# Side-chain replacements in a minibinder against a diatom BolA-like protein

The binder covers a surface of a BolA-like protein from Bacillariophyta where a helix, carrying both hydrophobic and basic side chains, lies beside a β-strand and the adjoining loops. The starting design is a helical minibinder of 81 residues.

Target sequence: MSEVADQVKQVCETNFAPVEFVECIDESDGCGAKLRLTIASDVFDKVPLIQRHRKVQKILNEAGLGMDQIHAITIKAWTIEQYRKKQAA

Starting binder sequence: NLLNRIKRRKIRKRLRLMKRLFKKVKDAMTKEEIKEFKEFFAAVKSVLEEEDVTEIDFEIMFAWQETLKRKLEEVKKRKNQ

A model of the two together, with the target as the first chain:
Amino acid sequence: MSEVADQVKQVCETNFAPVEFVECIDESDGCGAKLRLTIASDVFDKVPLIQRHRKVQKILNEAGLGMDQIHAITIKAWTIEQYRKKQAA
Amino acid sequence: NLLNRIKRRKIRKRLRLMKRLFKKVKDAMTKEEIKEFKEFFAAVKSVLEEEDVTEIDFEIMFAWQETLKRKLEEVKKRKNQ
């Protein structure tokens, strides 16, 4: 796990608290260019899918972790209810 | 499920259209507009990796599609002057 992926995880843990789950995986060879981020938080309750992504991207931009540093990021932003349903399945 | 498959097809079709429009109007967009479109495009691509897309906010996709169409008309209008 790269330093950039750790930074993304930490920023999300802080800004979307309370989080039930957060994971950030570096899919590039540790250089942080391609990331996969999953967040489960009640912050996303009643937020439409595209707007969830934009909420996360805005926070990352403010932390200096925007698209000029991270070439590709896939974001899965789930409510806690959605996360728990996926765990039960 | 059938609804999910129908909506995924709609989303992919609209992404292809918007990508074509973007290429035609990119030079008439500000750097901030380009950044906002690229973030939107990445957001939709992330949504396509979800198992359930039935609750996607199509309004945002429509708004971007219309924005790009309007910019294309502006580009065409300038060329006719």

All structures and outcomes described here are predictions from computation, and none has been checked in the laboratory.

At the outset, the binder's second helix runs across the target. Its Glu39 hydrogen-bonds to target Asn61, and its Ser46 to target His53 and the backbone of strand residue Ile75. In the following binder loop, Glu50 hydrogen-bonds to target Trp78 and Glu51 pairs with target Lys86. The third helix surrounds target Ile50 with Ile56, Asp57, Ile60 and Met61.

Each step applies several replacements to the current lead, the best design up to that point, and is judged against it. Replaced residues always belong to the binder.

## The second helix, the loop and Asp57

Step 1 puts tryptophan in place of Glu39, asparagine in place of Ser46 and valine in place of Ile60, and the design ranks far worse. Trp39 still lies against target Gln57 and Met67 but lacks the hydrogen bond to Asn61. Asn46 keeps the bond to the target's Ile75 backbone and loses the one to His53. Both loop links, to target Trp78 and Lys86, also disappear, and new contacts with target Arg54 apparently do not compensate.

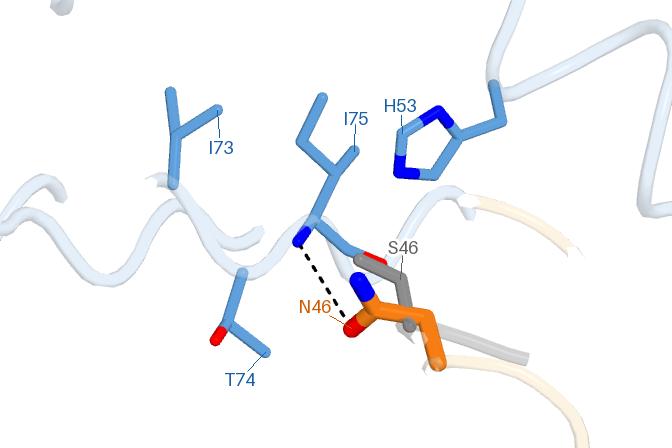
Asparagine in place of Ser46 near target His53, Thr74 and Ile75, with the old side chain in gray, the new one in orange and target residues in blue. The close-ups each come from a single predicted structure, whose polar contacts are dashed; some don't hold up in repeat predictions, and the text doesn't count them.

Step 2, with methionine in place of Ala42, alanine in place of Asp52 and isoleucine in place of Asp57, is far inferior by the score. No reliable binding geometry emerges, so only the old contacts offer clues. Ala42 and Asp52 merely graze the target, whereas Asp57 hydrogen-bonds to the backbone of target Ile50 and Gln51. A carboxylate is well suited to the exposed amide groups at the start of a helix, and isoleucine cannot accept such bonds.

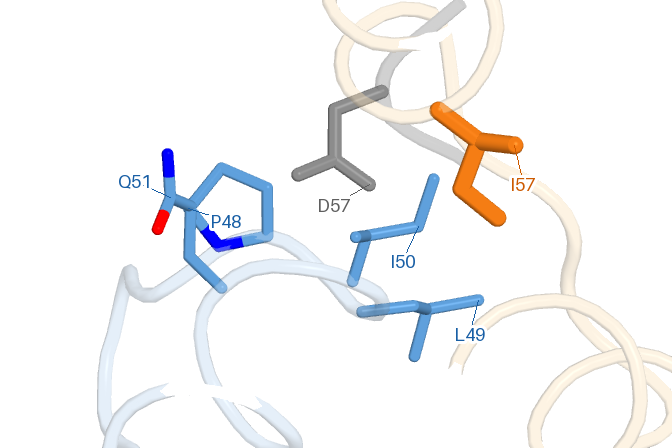
Isoleucine in place of Asp57, overlaid on the earlier pose beside target Pro48, Leu49, Ile50 and Gln51.

Step 3 combines valine in place of Ala42, leucine in place of Glu51 and glutamate in place of Asp57, and it ranks worse. Val42 gains packing against target Met67 and Ile73, but Leu51 gives up the salt bridge to target Lys86. The longer Glu57 bonds to the backbone of target Leu49 instead of Ile50 and Gln51. The added hydrophobic contact seems too little to offset these polar changes.

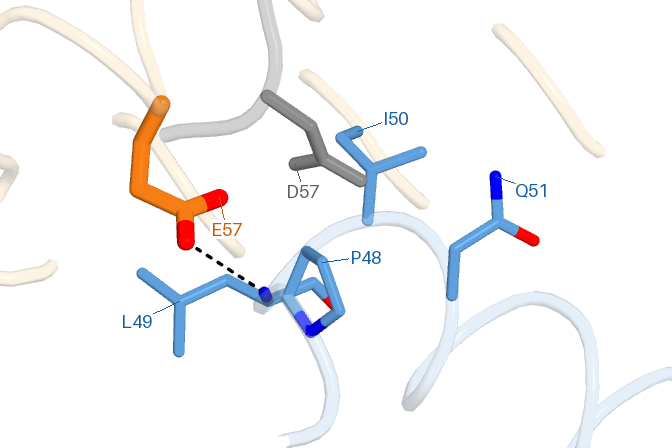
Glutamate in place of Asp57, shown with target residues Pro48 through Gln51.

In step 4, proline in place of Glu50, lysine in place of Glu51 and valine in place of Asp57 are together predicted to be severely damaging. The binder can no longer be placed with confidence. All three acids make polar bonds in the current lead, to target Trp78, Lys86 and the start of the helix respectively, and none of the new side chains can reproduce them.

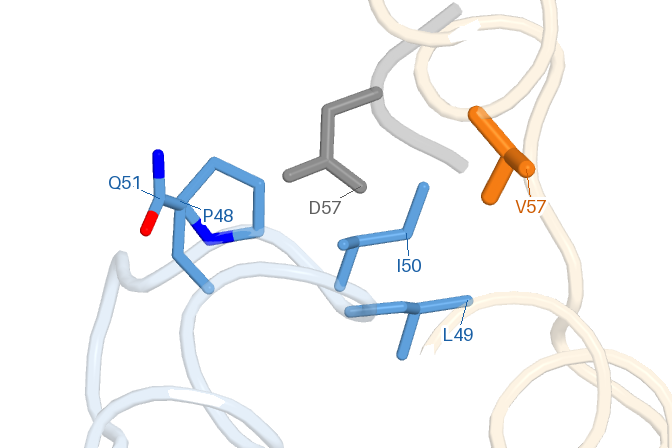
Valine in place of Asp57, superimposed on the earlier pose next to target Pro48 through Gln51.

Step 5 uses lysine in place of both Glu51 and Glu55, and the result ranks far worse, with no dependable model of the complex. Glu55 only brushes target Leu49, but Glu51 is the partner of target Lys86. Two charge reversals facing a basic surface plausibly turn attraction into repulsion.

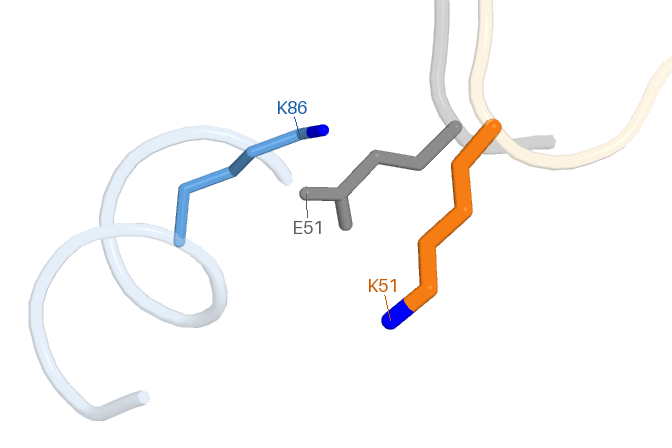
Lysine in place of Glu51, shown with target Lys86.

## Ser46, Glu39 and the contacts around target Ile50

Step 6 introduces methionine in place of Val44, arginine in place of Ser46 and lysine in place of Glu55. It is predicted to bind much more weakly, and its position on the target is unresolved. In the current lead, Val44 touches target Ile50, and Ser46 sits close against target His53 and the strand. Arginine may be too long for that space, and the design also gains positive charge.

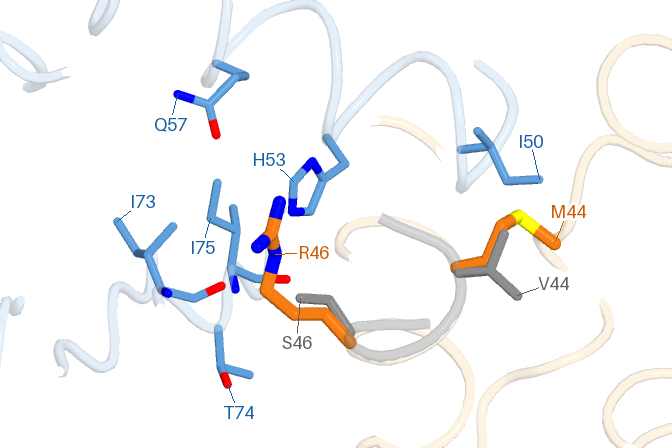
Arginine in place of Ser46 and methionine in place of Val44, overlaid on the earlier pose with target Ile50, His53 and Ile75.

With arginine in place of Glu39 and valine in place of Ser46, step 7 is greatly inferior by the score. No trustworthy pose is found. Valine has no hydroxyl for the bonds to target His53 and Ile75, and arginine reverses the charge of the residue bonded to target Asn61. Either change could contribute.

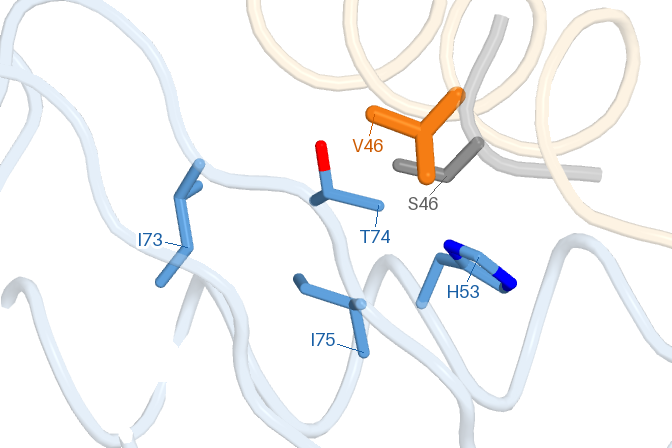
Valine in place of Ser46, shown with target His53, Ile73, Thr74 and Ile75.

Step 8 places arginine at Glu36, alanine in place of Ser46 and glutamate in place of Asp57, and the design ranks worse. Arg36 makes no lasting contact, where the glutamate grazed target Arg54. Ala46 fits against target His53 but forms neither of the serine's hydrogen bonds. Glu57 this time bonds to the backbone of target Leu49, Ile50 and Gln51, so the missing hydroxyl is a reasonable suspect, as is the withdrawal of binder Val44 and Ile60 from target Ile50.

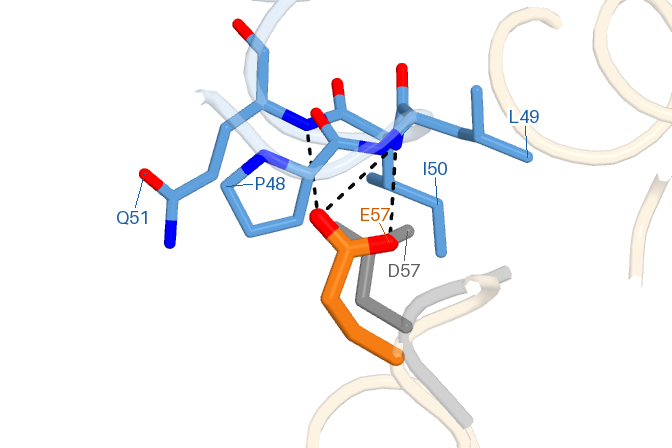
Glutamate in place of Asp57 beside target Pro48, Leu49, Ile50 and Gln51.

Arginine in place of Glu39 and phenylalanine in place of Met61, the pair in step 9, are predicted to be damaging. Phe61 rests on target Ile50 as the methionine does. Arg39, however, loses the contacts with target Gln57, Asn61 and Met67. This seems the likelier cost, even though binder Glu36 gains a salt bridge to target Arg54.

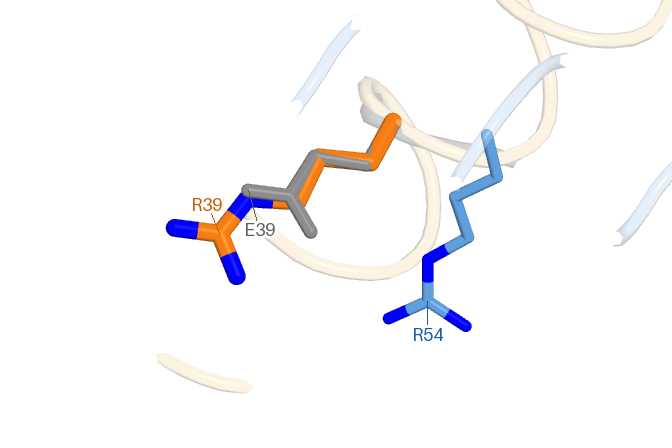
Arginine in place of Glu39 with target Arg54, the earlier binder being overlaid on the new pose.

Step 10 has leucine in place of Val47 and tryptophan in place of Asp57, and is inferior by the score. Leu47 preserves the packing against target Leu49 and Ile50, while Trp57 makes no persistent contact. Binder Glu59 now bonds to the backbone of target Leu49 and Ile50. This stand-in may limit the loss, and it suggests that the site attracts a carboxylate.

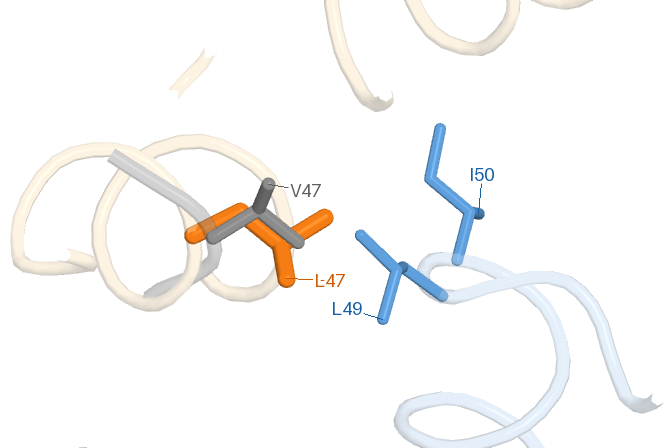
Leucine in place of Val47 next to target Leu49 and Ile50.

## The rim of the second helix and the contacts around target His53

Step 11 puts aspartate in place of Glu36 and glutamate in place of Lys45, and the design ranks better. The replaced residues' own contacts do not explain this, since position 36 still only grazes target Arg54 and position 45 stays clear of the target. Elsewhere, binder Phe40 gains contact with target Arg54 and binder Glu50 with target His53 and Lys76, while the salt bridge from binder Glu49 to target Arg36 is lost. A more negative binder may suit this basic surface. The design becomes the current lead, and both replacements carry forward.

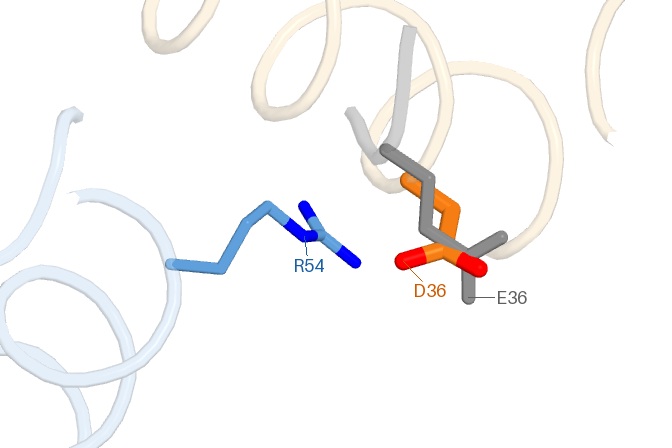
Aspartate in place of Glu36, shown with target Arg54.

In step 12, isoleucine in place of Ala42 and tyrosine in place of Ser46 rank far worse, leaving the complex without a well-defined arrangement. In the current lead, Ala42 touches target Met67, and Ser46 bonds to target His53 and Ile75. Tyrosine has a hydroxyl, but carries it much farther from the helix, and two enlarged side chains probably crowd this close approach.

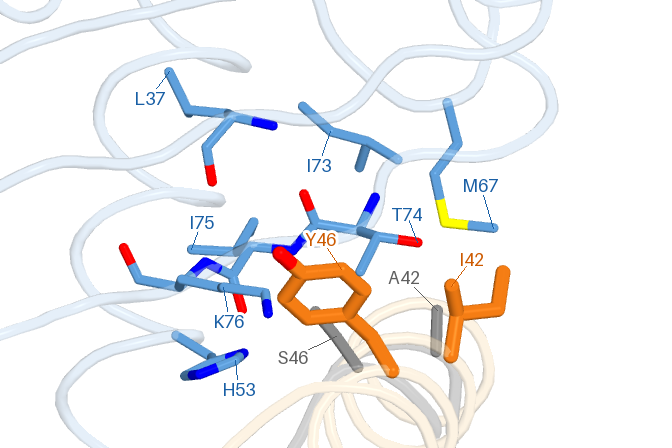
Tyrosine in place of Ser46 and isoleucine in place of Ala42, laid over the earlier pose with target His53, Met67 and Ile75.

Step 13 brings glutamine in place of Glu50, valine in place of Glu55 and asparagine in place of Asp57, and is predicted to bind far more weakly. The modelled placement is unreliable. In the current lead, Glu50 bonds to target His53, Trp78 and the Ala77 backbone, Glu55 pairs with target Arg52, and Asp57 caps the target helix. The two amides keep roughly the shapes of the acids, so the removal of three negative charges is a plausible cause.

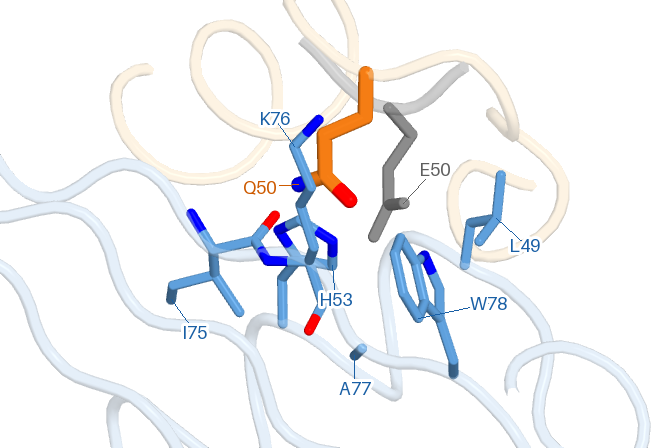
Glutamine in place of Glu50, overlaid on the earlier pose near target His53, Lys76, Ala77 and Trp78.

Tyrosine in place of Asp36 and serine in place of Asp57 make step 14 far inferior by the score, and no convincing pose remains. Asp36 has only a marginal contact with target Arg54, which directs suspicion to position 57. Serine can hydrogen-bond, but it is shorter and uncharged, and may not hold the backbone of target Ile50 and Gln51.

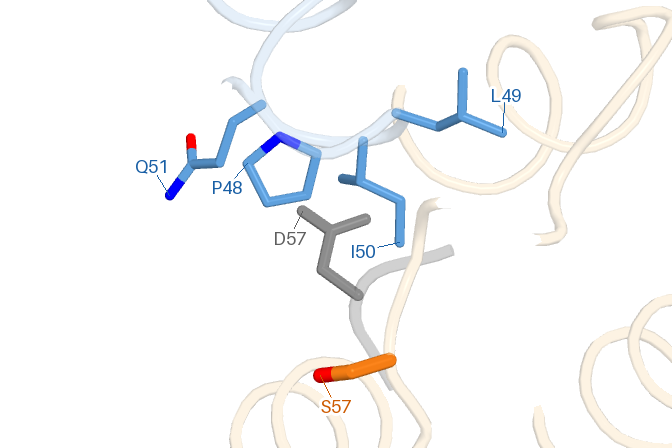
Serine in place of Asp57, superimposed on the earlier pose beside target Pro48 through Gln51.

## Packing along the target helix and strand

Step 15 sets methionine in place of Lys38, arginine in place of Glu39 and glycine in place of Phe40. The combination is predicted to be highly damaging. Met38 gains packing on target Met67, and Arg39 stays near target Gln57 and Met67 but lacks the bond to Asn61. Gly40 gives up the ring's contacts with target Ile50 and Arg54, and glycine also tends to destabilize helices.

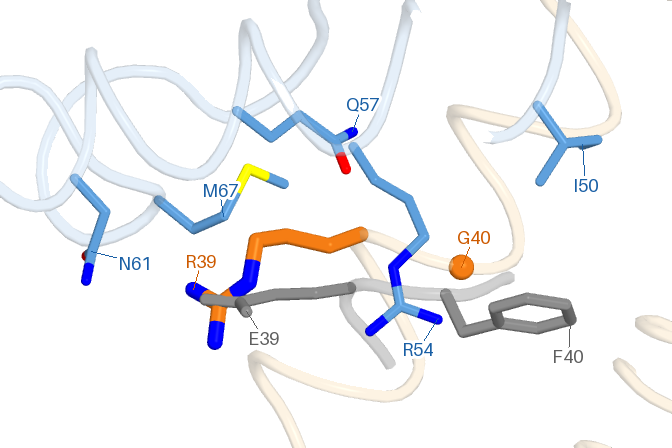
Arginine in place of Glu39 and glycine in place of Phe40, with target Ile50, Arg54, Gln57, Asn61 and Met67.

Step 16, with valine in place of Ala42, aspartate in place of Val47 and arginine in place of Glu55, ranks far worse and yields no credible complex. Val47 lies against target Leu49, Ile50 and His53, a largely hydrophobic setting where burying a carboxylate is likely to be costly. Arg55 would also bring a like charge to target Arg52, the glutamate's salt-bridge partner.

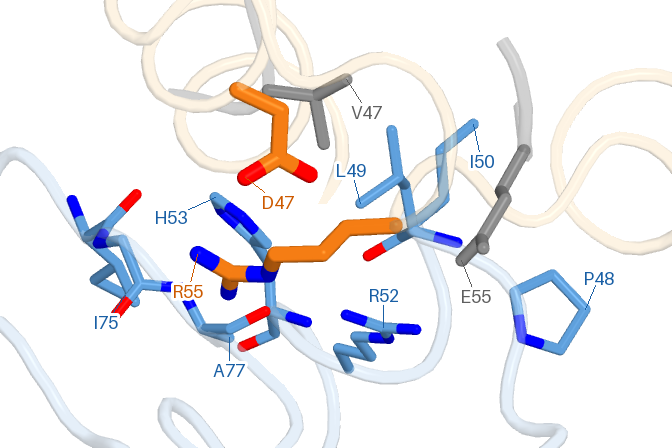
Arginine in place of Glu55 and aspartate in place of Val47, overlaid on the earlier pose with target Leu49, Ile50, Arg52 and His53.

For step 17, histidine in place of Ala43 and phenylalanine in place of Val53 give a design predicted to bind much more weakly. His43 trades the alanine's contact with target Arg54 for packing on target Ile50 and a hydrogen bond to His53. Phe53 loses the valine's contact with target Leu49. The binder shifts, perhaps to accommodate the larger side chains, and its Ser46 no longer bonds to target His53.

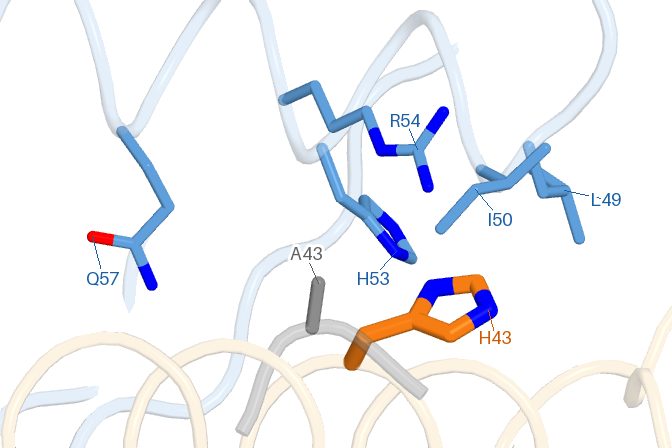
Histidine in place of Ala43, shown with target Ile50, His53 and Arg54.

Step 18 uses phenylalanine in place of Ser46, isoleucine in place of Glu50 and glutamine in place of Met61, and is far inferior by the score. Phe46 spreads over target Leu49, His53, Lys76 and Ala77, Ile50 of the binder touches target Leu49, and Gln61 stays on target Ile50. The binder moves, and the hydrogen bonds from positions 46 and 50 vanish. Hydrophobic packing appears a poor substitute for them.

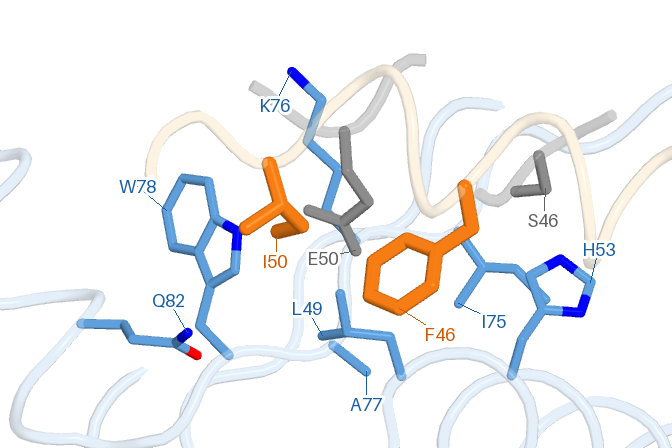
Phenylalanine in place of Ser46 and isoleucine in place of Glu50, with target Leu49, His53, Lys76, Ala77 and Trp78.

Step 19 puts alanine in place of Glu49, leucine in place of Met61 and glutamate in place of Leu68, and the set is predicted to be advantageous. Ala49 only skims target Thr74 and Lys76, where the glutamate lay against Thr74. Leu61 maintains the hydrophobic contact with target Ile50, and position 68 remains out of contact. Binder Lys35 and Lys38 gain packing on target Met67, while binder Phe40 loses target Ile50 and Arg54. These mixed changes single out no cause. All three replacements are kept.

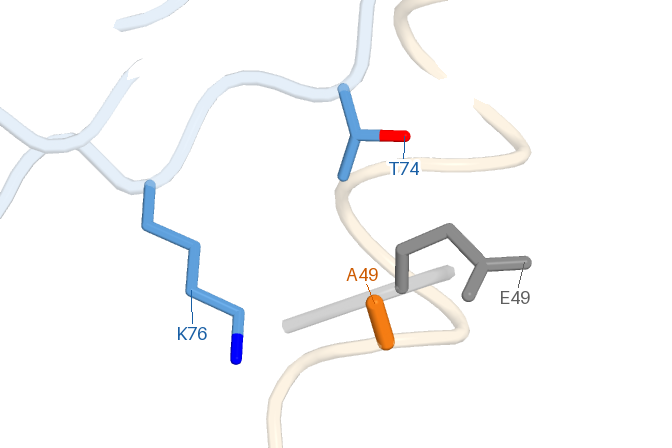
Alanine in place of Glu49 beside target Thr74 and Lys76.

## The resulting complex

The design from step 19 is the best overall. It ranks far better than the start, and its interface is predicted with confidence. It carries Asp36, Glu45, Ala49, Leu61 and Glu68, of which only Leu61 makes a firm contact with the target.

Final binder sequence: NLLNRIKRRKIRKRLRLMKRLFKKVKDAMTKEEIKDFKEFFAAVESVLAEEDVTEIDFEILFAWQETEKRKLEEVKKRKNQ

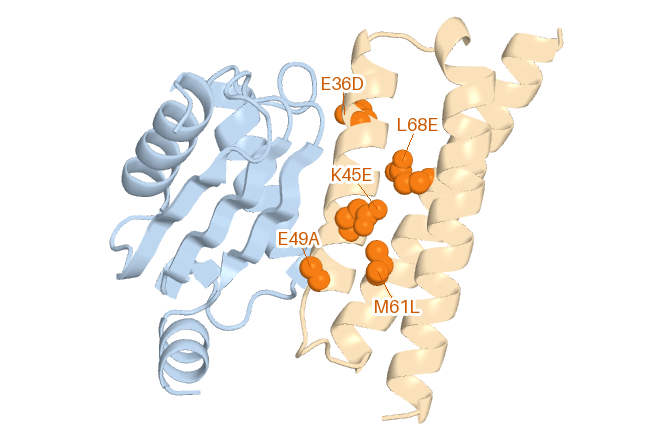
The final complex, with the target in pale blue, the binder in pale orange and side chains that differ from the start as orange spheres.

## What the target asks of a binder

Because every step changes several residues, preferences at single positions are inferences. The predictions favor keeping four polar binder residues: Glu39 for target Asn61, a compact Ser46 for the backbone of target Ile75, Glu50 for target Trp78, and Asp57 for the backbone at the start of the target helix, at Leu49 in the final model. Every design that alters one of them ranks worse.

The predictions also favor hydrophobic cover for target Pro48, Leu49 and Ile50, supplied by binder Val47, Val53, Ile60, Leu61 and Trp64. A small Ala43 fits against target His53, and binder Lys35 and Lys38 lie along target Met67. Acidic residues suit the loop and its surroundings, with binder Asp52 pairing with target Lys86 in the final complex.

The changes to avoid, on these predictions, are bulky side chains at binder positions 43 and 46, a charge at 47, glycine at 40, loss of the carboxylate at 57, and positive residues in place of the acids at 39, 51 and 55. The favored designs instead keep the central hydrogen-bonding residues and become more negative through changes at the periphery.